# Mutational analysis of a nanobody against a bacterial L,D-transpeptidase

The target is a bacterial L,D-transpeptidase.

Target sequence: MNDLYIDVDIRLQQLYLWQPHADGDLLIRQYPVSTALNGAGEASGSYRTPRGRHRIAERIGAGAPLFAAFQARVPTGEIWTPALDAACPGRDWILTRILWLDGLEPGRNQGGTVDSHDRYIYIHGTHEEHRIGSPASHGCIRMKNADVADLFDRVKTGTEVRISA

Starting nanobody, numbered sequentially along the chain: QVQLVESGGGLVQPGRSLRLSCAASGYSISRLDAAWYRQAPGKQRELVASIGRYGNTEYADSVKGRFTISRDNGKNTVYLQMNSLKPEDTAVYYCNVGRDDYWGQGTQVTVSS

Computed backbone of the complex, before any changes:
């Protein structure tokens, strides 16, 4: 019932969901992730995953089926399949759920040219589940579709997300 | 419906230049970051150049000094000027806007004597 929080470890390509506890925080879930191929970075246009304290600003896709596709945070009506993927070579798919992040550290990941929210940094499902566990994104935090759906149901708007390299 | 259309690819001799264009329709790109990626057969897709919404640029080491990314928000278009082309620049070039949101279908660049 406590406010859960998320740690994302870029070096390890892991996401940890924690529950605060007086005797030591409890690990609720651990999921492999894929963060930016270009590594860590906060600047607009860097195509890197930003570090530091964030929060979930908006949860998008509640009730959507697994592999439901989104573009610019709006469902497209498509359900990803290998056949659809083959018909759209080079398309990067945002699938299943979007957890849209907002930076909490002015001058580092909030404001000006370093604003994670204005960079549209998400936690989301991906069509490249075979690459999860190693860097492959363009800034966002990718998850397997079942994993992001599970995480989505466990967190809320305002849940803190801490990203470290 | 948002579309990105790449153009300007082709077959050229080493040492020549090409200019790639990526025209967006369906919404304004002025508040979005943009990039060019490329992928050669059997190779991983790699970032070639990026330009932030505020004009800041970054380049892959392999193209720095030869390629220039630019944007014209009035034409809703992103450009890649490719000078001093080499055979290793042969690839399909993909435009990206908004990182994971919008990708083009790609344009082939072949550098061959």
């Amino acid at each position: 019932m406590n406010d859960l929080y998320i740690d994302v470890d870029i070096r390890l390509q892991q996401l940890y969901l924690w529950q605060p506890h007086a005797d030591g925080d409890l690990l609720i879930r651990q999921y492999p992730v894929s963060t930016a191929l270009n590594g860590a970075g906060e600047a607009s246009g860097s195509y890197r995953t930003p570090r530091g304290r964030h929060r979930i600003a908006e949860r998008i896709g509640a009730g959507a089926p697994l592999f439901a596709a989104f573009q610019a945070r709006v469902p497209t009506g498509e359900i990803w399949t290998p056949a659809l993927d083959a018909a759209c070579p080079g398309r990067d798919w945002i699938l299943t759920r979007i957890l849209w992040l907002d930076g909490l550290e002015p001058g580092r990941n909030q404001g000006g040219t370093v604003d994670s929210h204005d960079r549209y940094i998400y936690i989301h499902g991906t069509h490249e589940e075979h690459r999860i566990g190693s860097p492959a994104s363009h800034g966002c935090i990718r998850m397997k579709n079942a994993d992001v759906a599970d995480l989505f149901d466990r967190v809320k708007t305002g849940t803190e997300v801490r990203i470290s390299a | 419906q948002v579309q990105l259309v790449e153009s300007g690819g082709g077959l050229v001799q080493p040492g020549r230049s090409l200019r790639l264009s990526c025209a967006a329709s369906g919404y304004s790109i002025s508040r979005l970051d943009a990039a060019w990626y490329r992928q050669a057969p059997g190779k991983q897709r790699e970032l070639v150049a990026s330009i932030g919404r505020y004009g800041n640029t970054e380049y892959a080491d392999s193209v720095k000094g030869r390629f220039t990314i630019s944007r014209d928000n009035g034409k809703n278009t992103v450009y890649l000027q490719m000078n001093s082309l080499k055979p290793e620049d042969t690839a399909v070039y993909y435009c990206n806007v908004g990182r994971d949101d919008y990708w083009g279908q790609g344009t082939q660049v072949t550098v061959s004597s």

All structures and binding changes are computed from modelled interfaces rather than measured.

## R99→V

The model suggests that R99→V, in CDR3, leaves affinity for the target much higher than before. The starting nanobody has no reliable placement, whereas the variant docks with V99 against target H138. A compact, nonpolar side chain probably suits this spot better than a long, charged one. This variant becomes the working design.

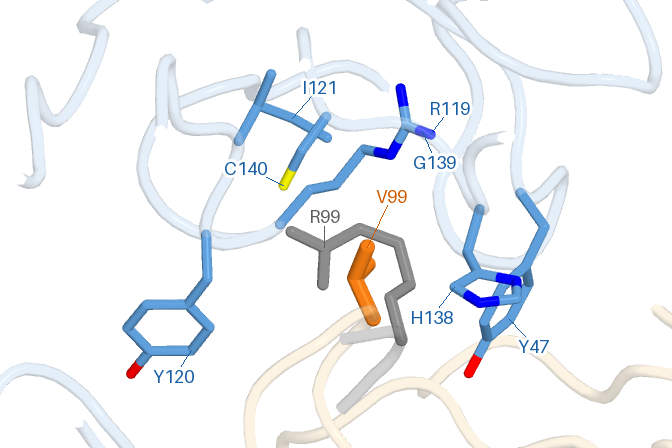
R99→V is shown near target H138 and its neighbors, with the old side chain in gray, the new one in orange and target residues in blue. Throughout, dashed lines are the polar contacts of just the one model drawn; some don't hold up in repeat predictions, and the text doesn't count them.

## D33→S

For D33→S, in CDR1, the predicted effect on binding is strongly unfavorable. Binder D33 hydrogen-bonds to target S44 and the G45 backbone, and rests against both residues and Y47. With serine, the model cannot settle on a binding mode, perhaps because a shorter, neutral side chain cannot replace the carboxylate's bonds. D33 stays.

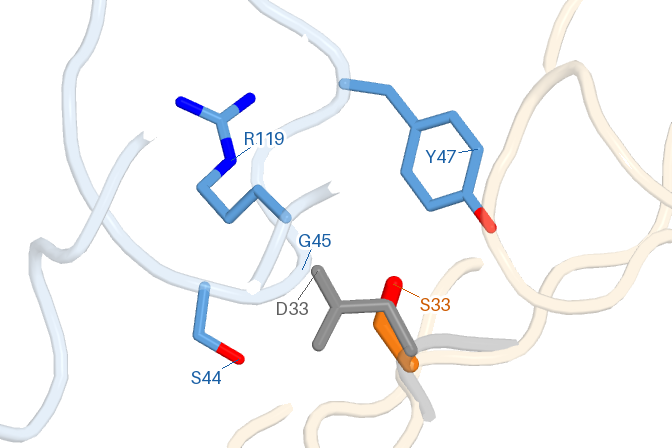
D33→S is overlaid on the earlier design's pose beside target S44, G45, Y47 and R119.

## A35→H

A35→H, in CDR1, registers as a large loss of predicted affinity. The methyl group of binder A35 sits against target Y47, and the histidine variant has no dependable pose. An imidazole ring is probably too bulky for the space beside the tyrosine. The mutation is dropped.

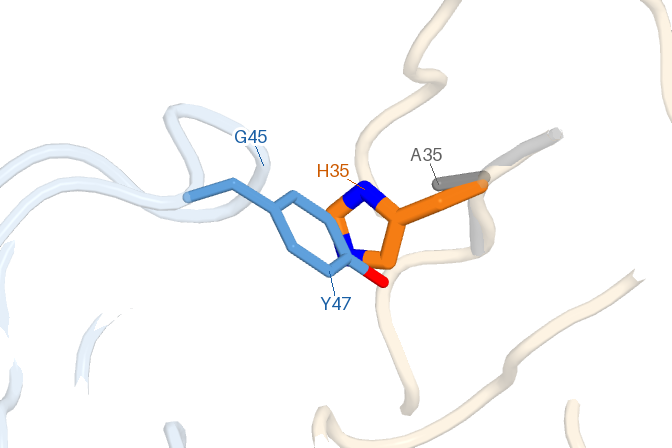
A35→H is superimposed on the earlier design's pose near target G45 and Y47.

## A34→V

By the model's reckoning, the A34→V variant is a much weaker binder than the working design. A34, in CDR1, only grazes target Y47, yet valine leaves the docking uncertain. So slight a contact does not explain the loss, although a branched side chain might displace the neighboring binder residues. Alanine is kept.

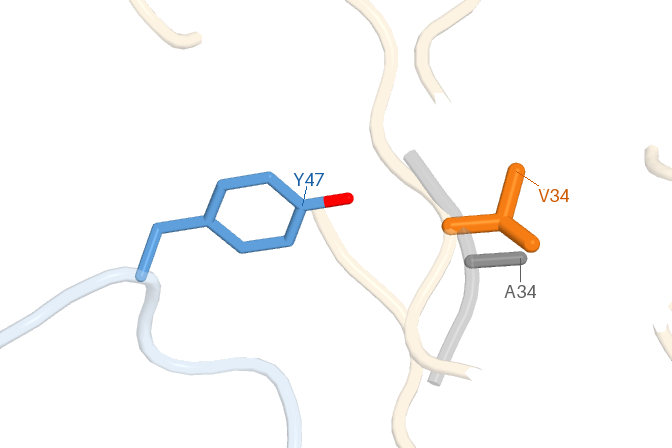
A34→V is shown with target Y47.

## N96→S

The computed change in binding for N96→S is a large decrease. N96, in CDR3, lies against target Y47 and hydrogen-bonds to it, while the variant yields no convincing complex. Serine can also form hydrogen bonds, but it may be too short to reach the tyrosine. N96 remains.

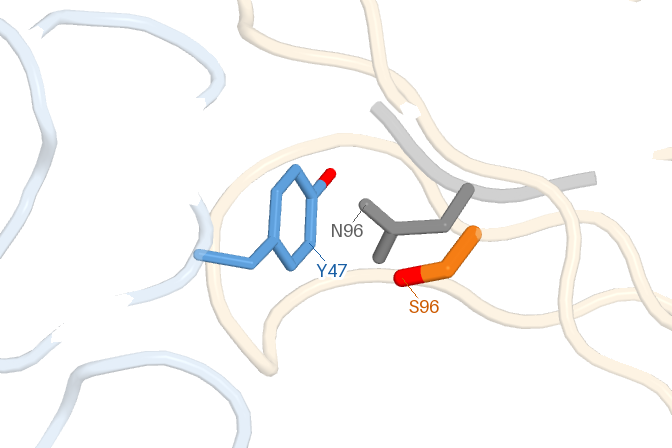
N96→S appears beside target Y47.

## S50→T

In the S50→T variant, predicted recognition of the target is far poorer than in the working design. S50, in CDR2, hydrogen-bonds to the backbone of target G45 and contacts Y47. Threonine preserves the hydroxyl, yet the variant cannot be placed reliably, which suggests little room for an added methyl group. The mutation is discarded.

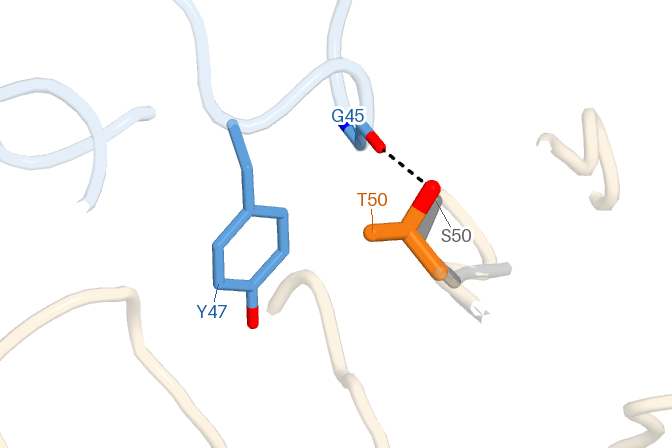
S50→T is drawn with target G45 and Y47.

## S50→L

The model suggests that S50→L leaves affinity far lower than before. Leucine removes the hydroxyl that bonds to the target G45 backbone and adds bulk near target Y47, and no clear pose emerges. Together with the threonine result, this points to a tight site that needs a very small side chain. S50 is retained.

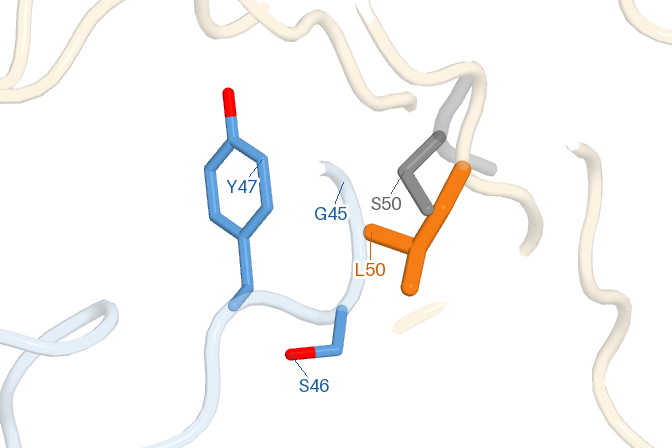
S50→L is shown near target G45, S46 and Y47.

## Y102→N

For Y102→N, the model's verdict on binding is strongly unfavorable. Y102, in CDR3, rests on target Q71 and A72, whereas the asparagine variant has no well-defined placement. A small amide probably cannot supply the broad contact surface of an aromatic ring. The working design keeps its tyrosine.

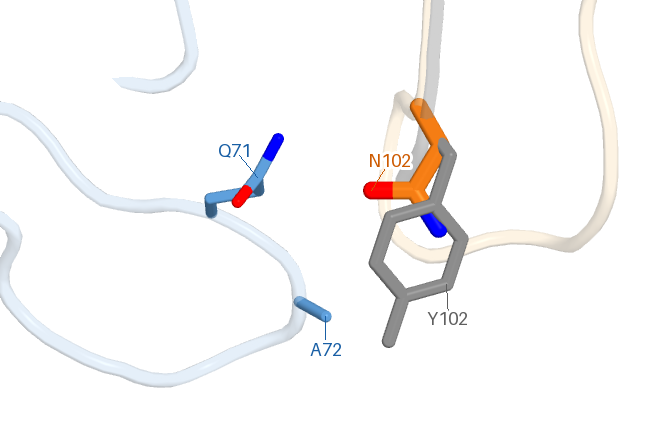
Y102→N is laid over the earlier design's pose next to target Q71 and A72.

## S28→T

S28→T, in CDR1, registers as a large gain in predicted affinity. Neither side chain makes lasting contact with the target. Elsewhere, binder R53 now lies against target D118, and binder D101 gains a backbone-to-backbone hydrogen bond with target A72. The effect seems indirect, possibly through the shape of CDR1, but the contacts do not establish a mechanism. The working design now carries R99→V/S28→T.

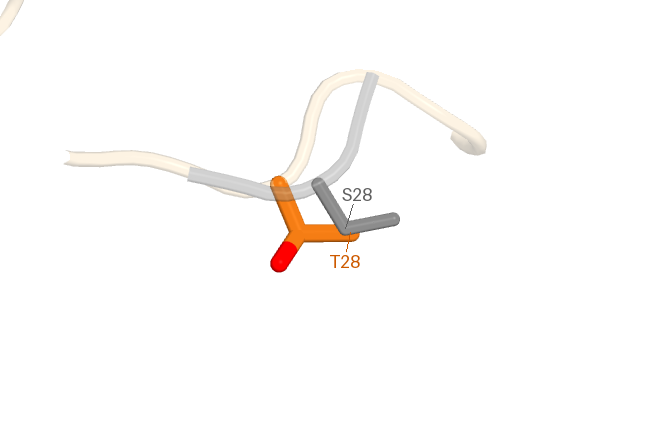
S28→T is shown with no target residue close enough to be drawn.

## D100→S

By the model's reckoning, the D100→S variant binds much more weakly than the working design. D100, in CDR3, hydrogen-bonds to target H124 and contacts I94 and C140, although it sits near the like charge of target D92. Serine keeps only the I94 contact, and the backbone bond between binder D101 and target A72 also disappears. These losses apparently outweigh any relief of charge repulsion, and D100 stays.

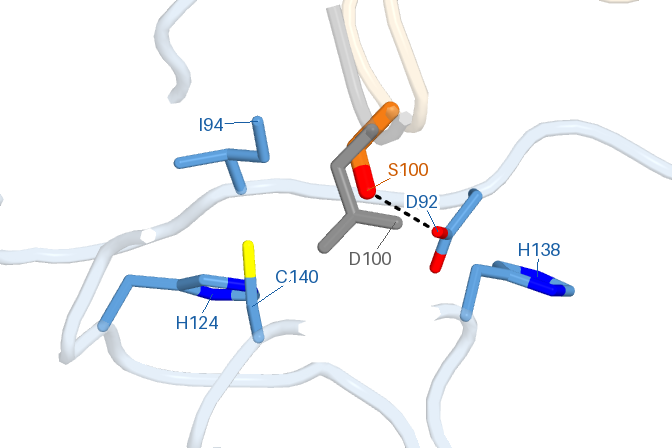
D100→S appears among target D92, I94, H124, H138 and C140.

## R53→N

The computed change in binding for R53→N is a decrease. R53, in CDR2, lies against target D118 and forms a salt bridge with it. Asparagine gives this up but keeps the backbone hydrogen bond to target S44, adding contact with that serine and hydrogen bonds to it and the target G112 backbone.

Binder Y27 also gains a hydrogen bond to target Y120, while binder R45 and D101 meet target G90 and Y120, respectively. The charge pair seems to be worth more than these additions, and arginine is kept.

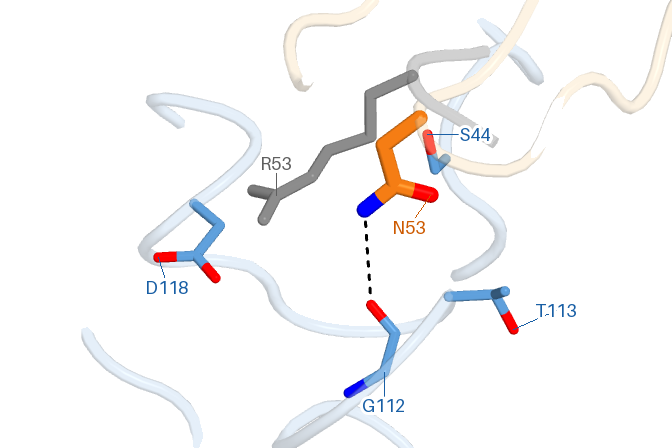
R53→N is drawn with target S44, G112, T113 and D118.

## V99→N

In the V99→N variant, modelled recognition of the target is far poorer than in the working design. Binder V99 now nestles against target I121 and H138, and asparagine trades these contacts for a hydrogen bond to the target R119 backbone. Binder R45 and D101 pick up contacts with target G90 and Y120, respectively, but binder D33 loses target Y47. Nonpolar packing appears more valuable here than a new polar bond. V99 remains.

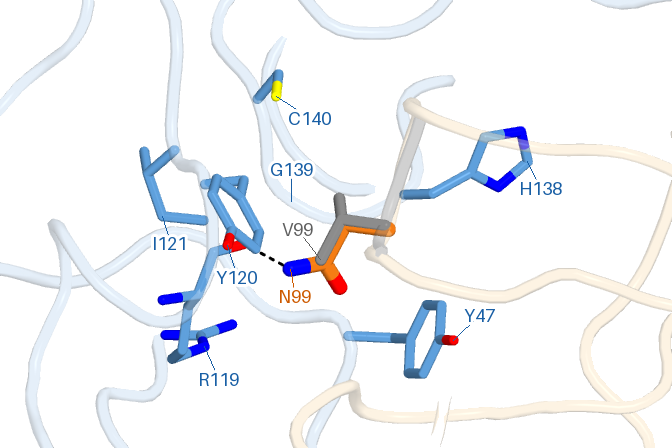
V99→N is shown among target residues including R119, Y120, I121 and H138.

## G52→I

The model suggests that G52→I, in CDR2, sharply lowers affinity. Binder G52 just brushes target S44 and G45, and the isoleucine variant has no trustworthy pose. Having no side chain may let glycine approach this target loop closely, or allow a backbone shape that isoleucine resists. The mutation is dropped.

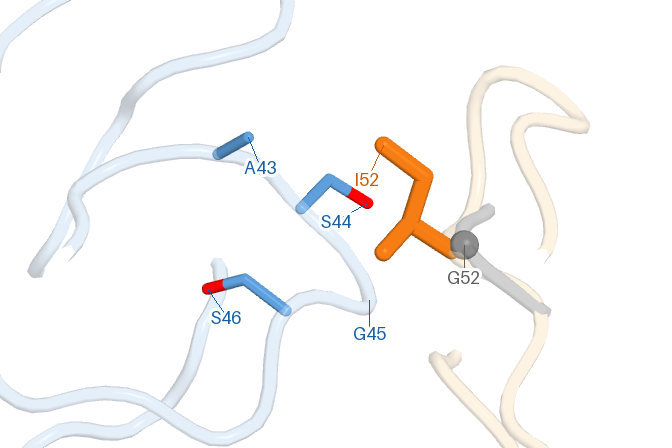
G52→I is overlaid on the earlier design's pose beside target A43, S44, G45 and S46.

## Y102→G

For Y102→G, the predicted effect on binding is strongly unfavorable. Glycine loses the tyrosine's contacts with target Q71 and A72, and the backbone bond from binder D101 to A72 goes too. Binder V2 reaches target Q71, and binder V99 exchanges target I121 for G139, without making up the loss. As with asparagine, the missing ring is the likely cause. Y102 stays.

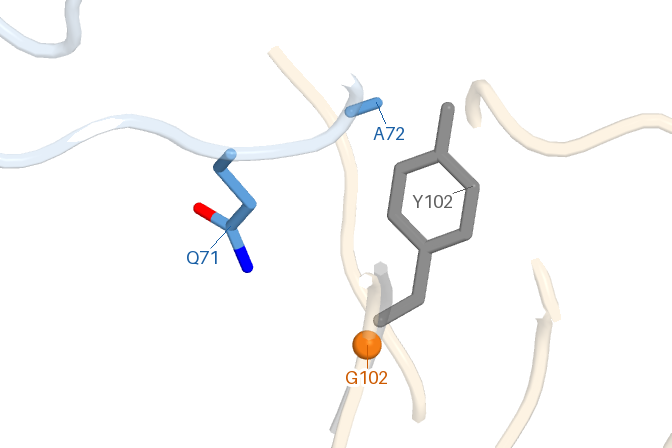
Y102→G appears next to target Q71 and A72.

## V99→D

V99→D registers as a large loss of predicted affinity. Binder V99 contacts target I121 and H138, whereas aspartate leaves the complex unresolved. Burying a carboxylate there is probably costly. Arginine, asparagine and aspartate all fare much worse than valine, consistent with a preference for a nonpolar side chain. Valine is retained.

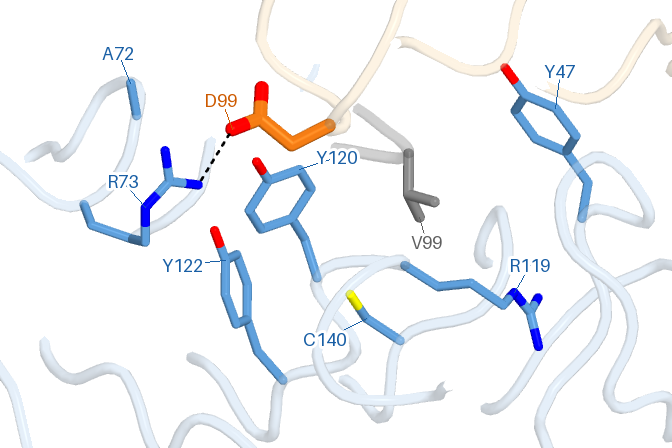
V99→D is drawn with target Y47, A72, R73, R119, Y120, Y122 and C140.

## A35→G

By the model's reckoning, the A35→G variant is a much weaker binder than the working design. Alanine's packing against target Y47 gives way to a hydrogen bond from the glycine backbone. Binder E58 gains contact with target S46, but binder D33 loses target Y47 and binder D101 loses its backbone bond to target A72. Given the histidine result, a methyl group seems to match the available space. A35 is kept.

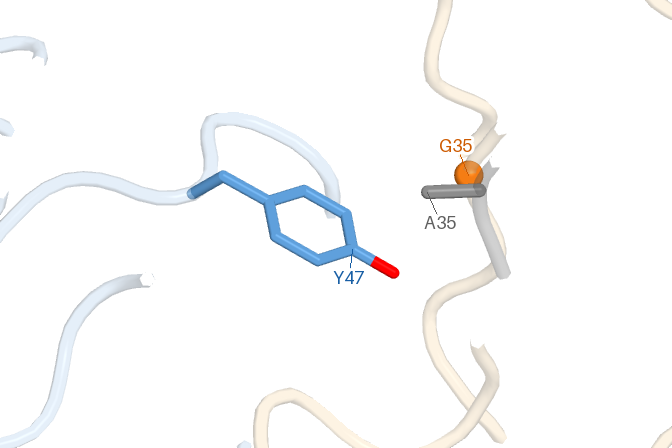
A35→G is shown beside target Y47.

## D33→G

The computed change in binding for D33→G is a large decrease. Glycine removes the side chain that bonds to target S44 and the G45 backbone and touches Y47, and the model finds no reliable arrangement. Serine behaves similarly, suggesting that aspartate's reach and hydrogen bonding matter here. The mutation is discarded.

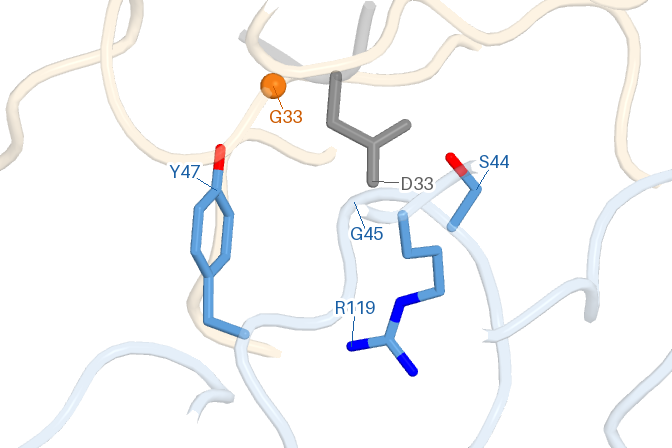
D33→G appears near target S44, G45, Y47 and R119.

## D101→S

In the D101→S variant, predicted recognition of the target is far poorer than in the working design. D101, in CDR3, forms a salt bridge with target R73, a hydrogen bond with Y122 and a backbone bond with A72, and rests against the latter two. The serine variant cannot be docked with confidence. Serine could in principle keep the backbone bond, so loss of the carboxylate is the likelier cause. D101 remains.

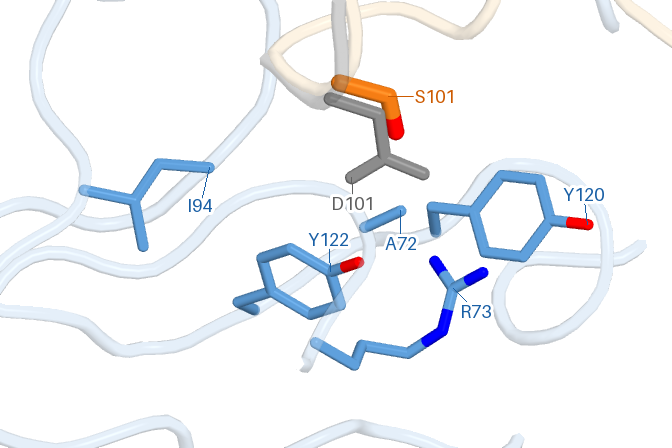
D101→S is drawn with target A72, R73, I94, Y120 and Y122.

## R99→V/S28→T and what the target favors

The best design overall carries R99→V/S28→T. It has a confidently modelled interface and is predicted to bind far better than the starting nanobody.

Final sequence: QVQLVESGGGLVQPGRSLRLSCAASGYTISRLDAAWYRQAPGKQRELVASIGRYGNTEYADSVKGRFTISRDNGKNTVYLQMNSLKPEDTAVYYCNVGVDDYWGQGTQVTVSS

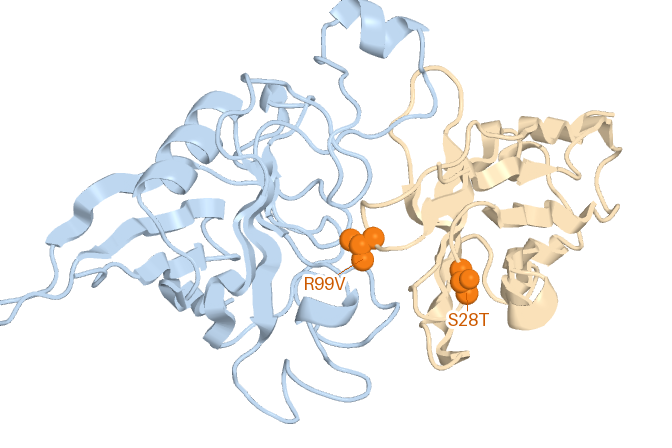
The final complex shows the target in pale blue and the binder in pale orange, with the side chains from R99→V/S28→T as orange spheres.

In CDR3, the predictions favor a compact nonpolar residue, V99, against target I121 and H138. They also favor aspartates at 100 and 101, the first bonding to target H124 and the second to R73 and Y122, followed by aromatic Y102 over target Q71 and A72.

Around the target's S44–Y47 loop, they favor a close fit: binder D33, S50 and N96 for hydrogen bonds, with small residues at A34, A35 and G52. Positively charged binder R53 is preferred opposite target D118, and threonine at 28 appears to help indirectly. Framework residues add contacts, including binder Y37 and L47 with target Y47 and binder W103 with target H138, but their preferences are untested.

The predictions argue against polar or charged residues at binder position 99, extra bulk at 34, 35, 50 or 52, and trimming the side chains at 33, 35, 53, 96 or 100–102. In these designs, a new hydrogen bond does not compensate for a lost salt bridge or lost nonpolar packing.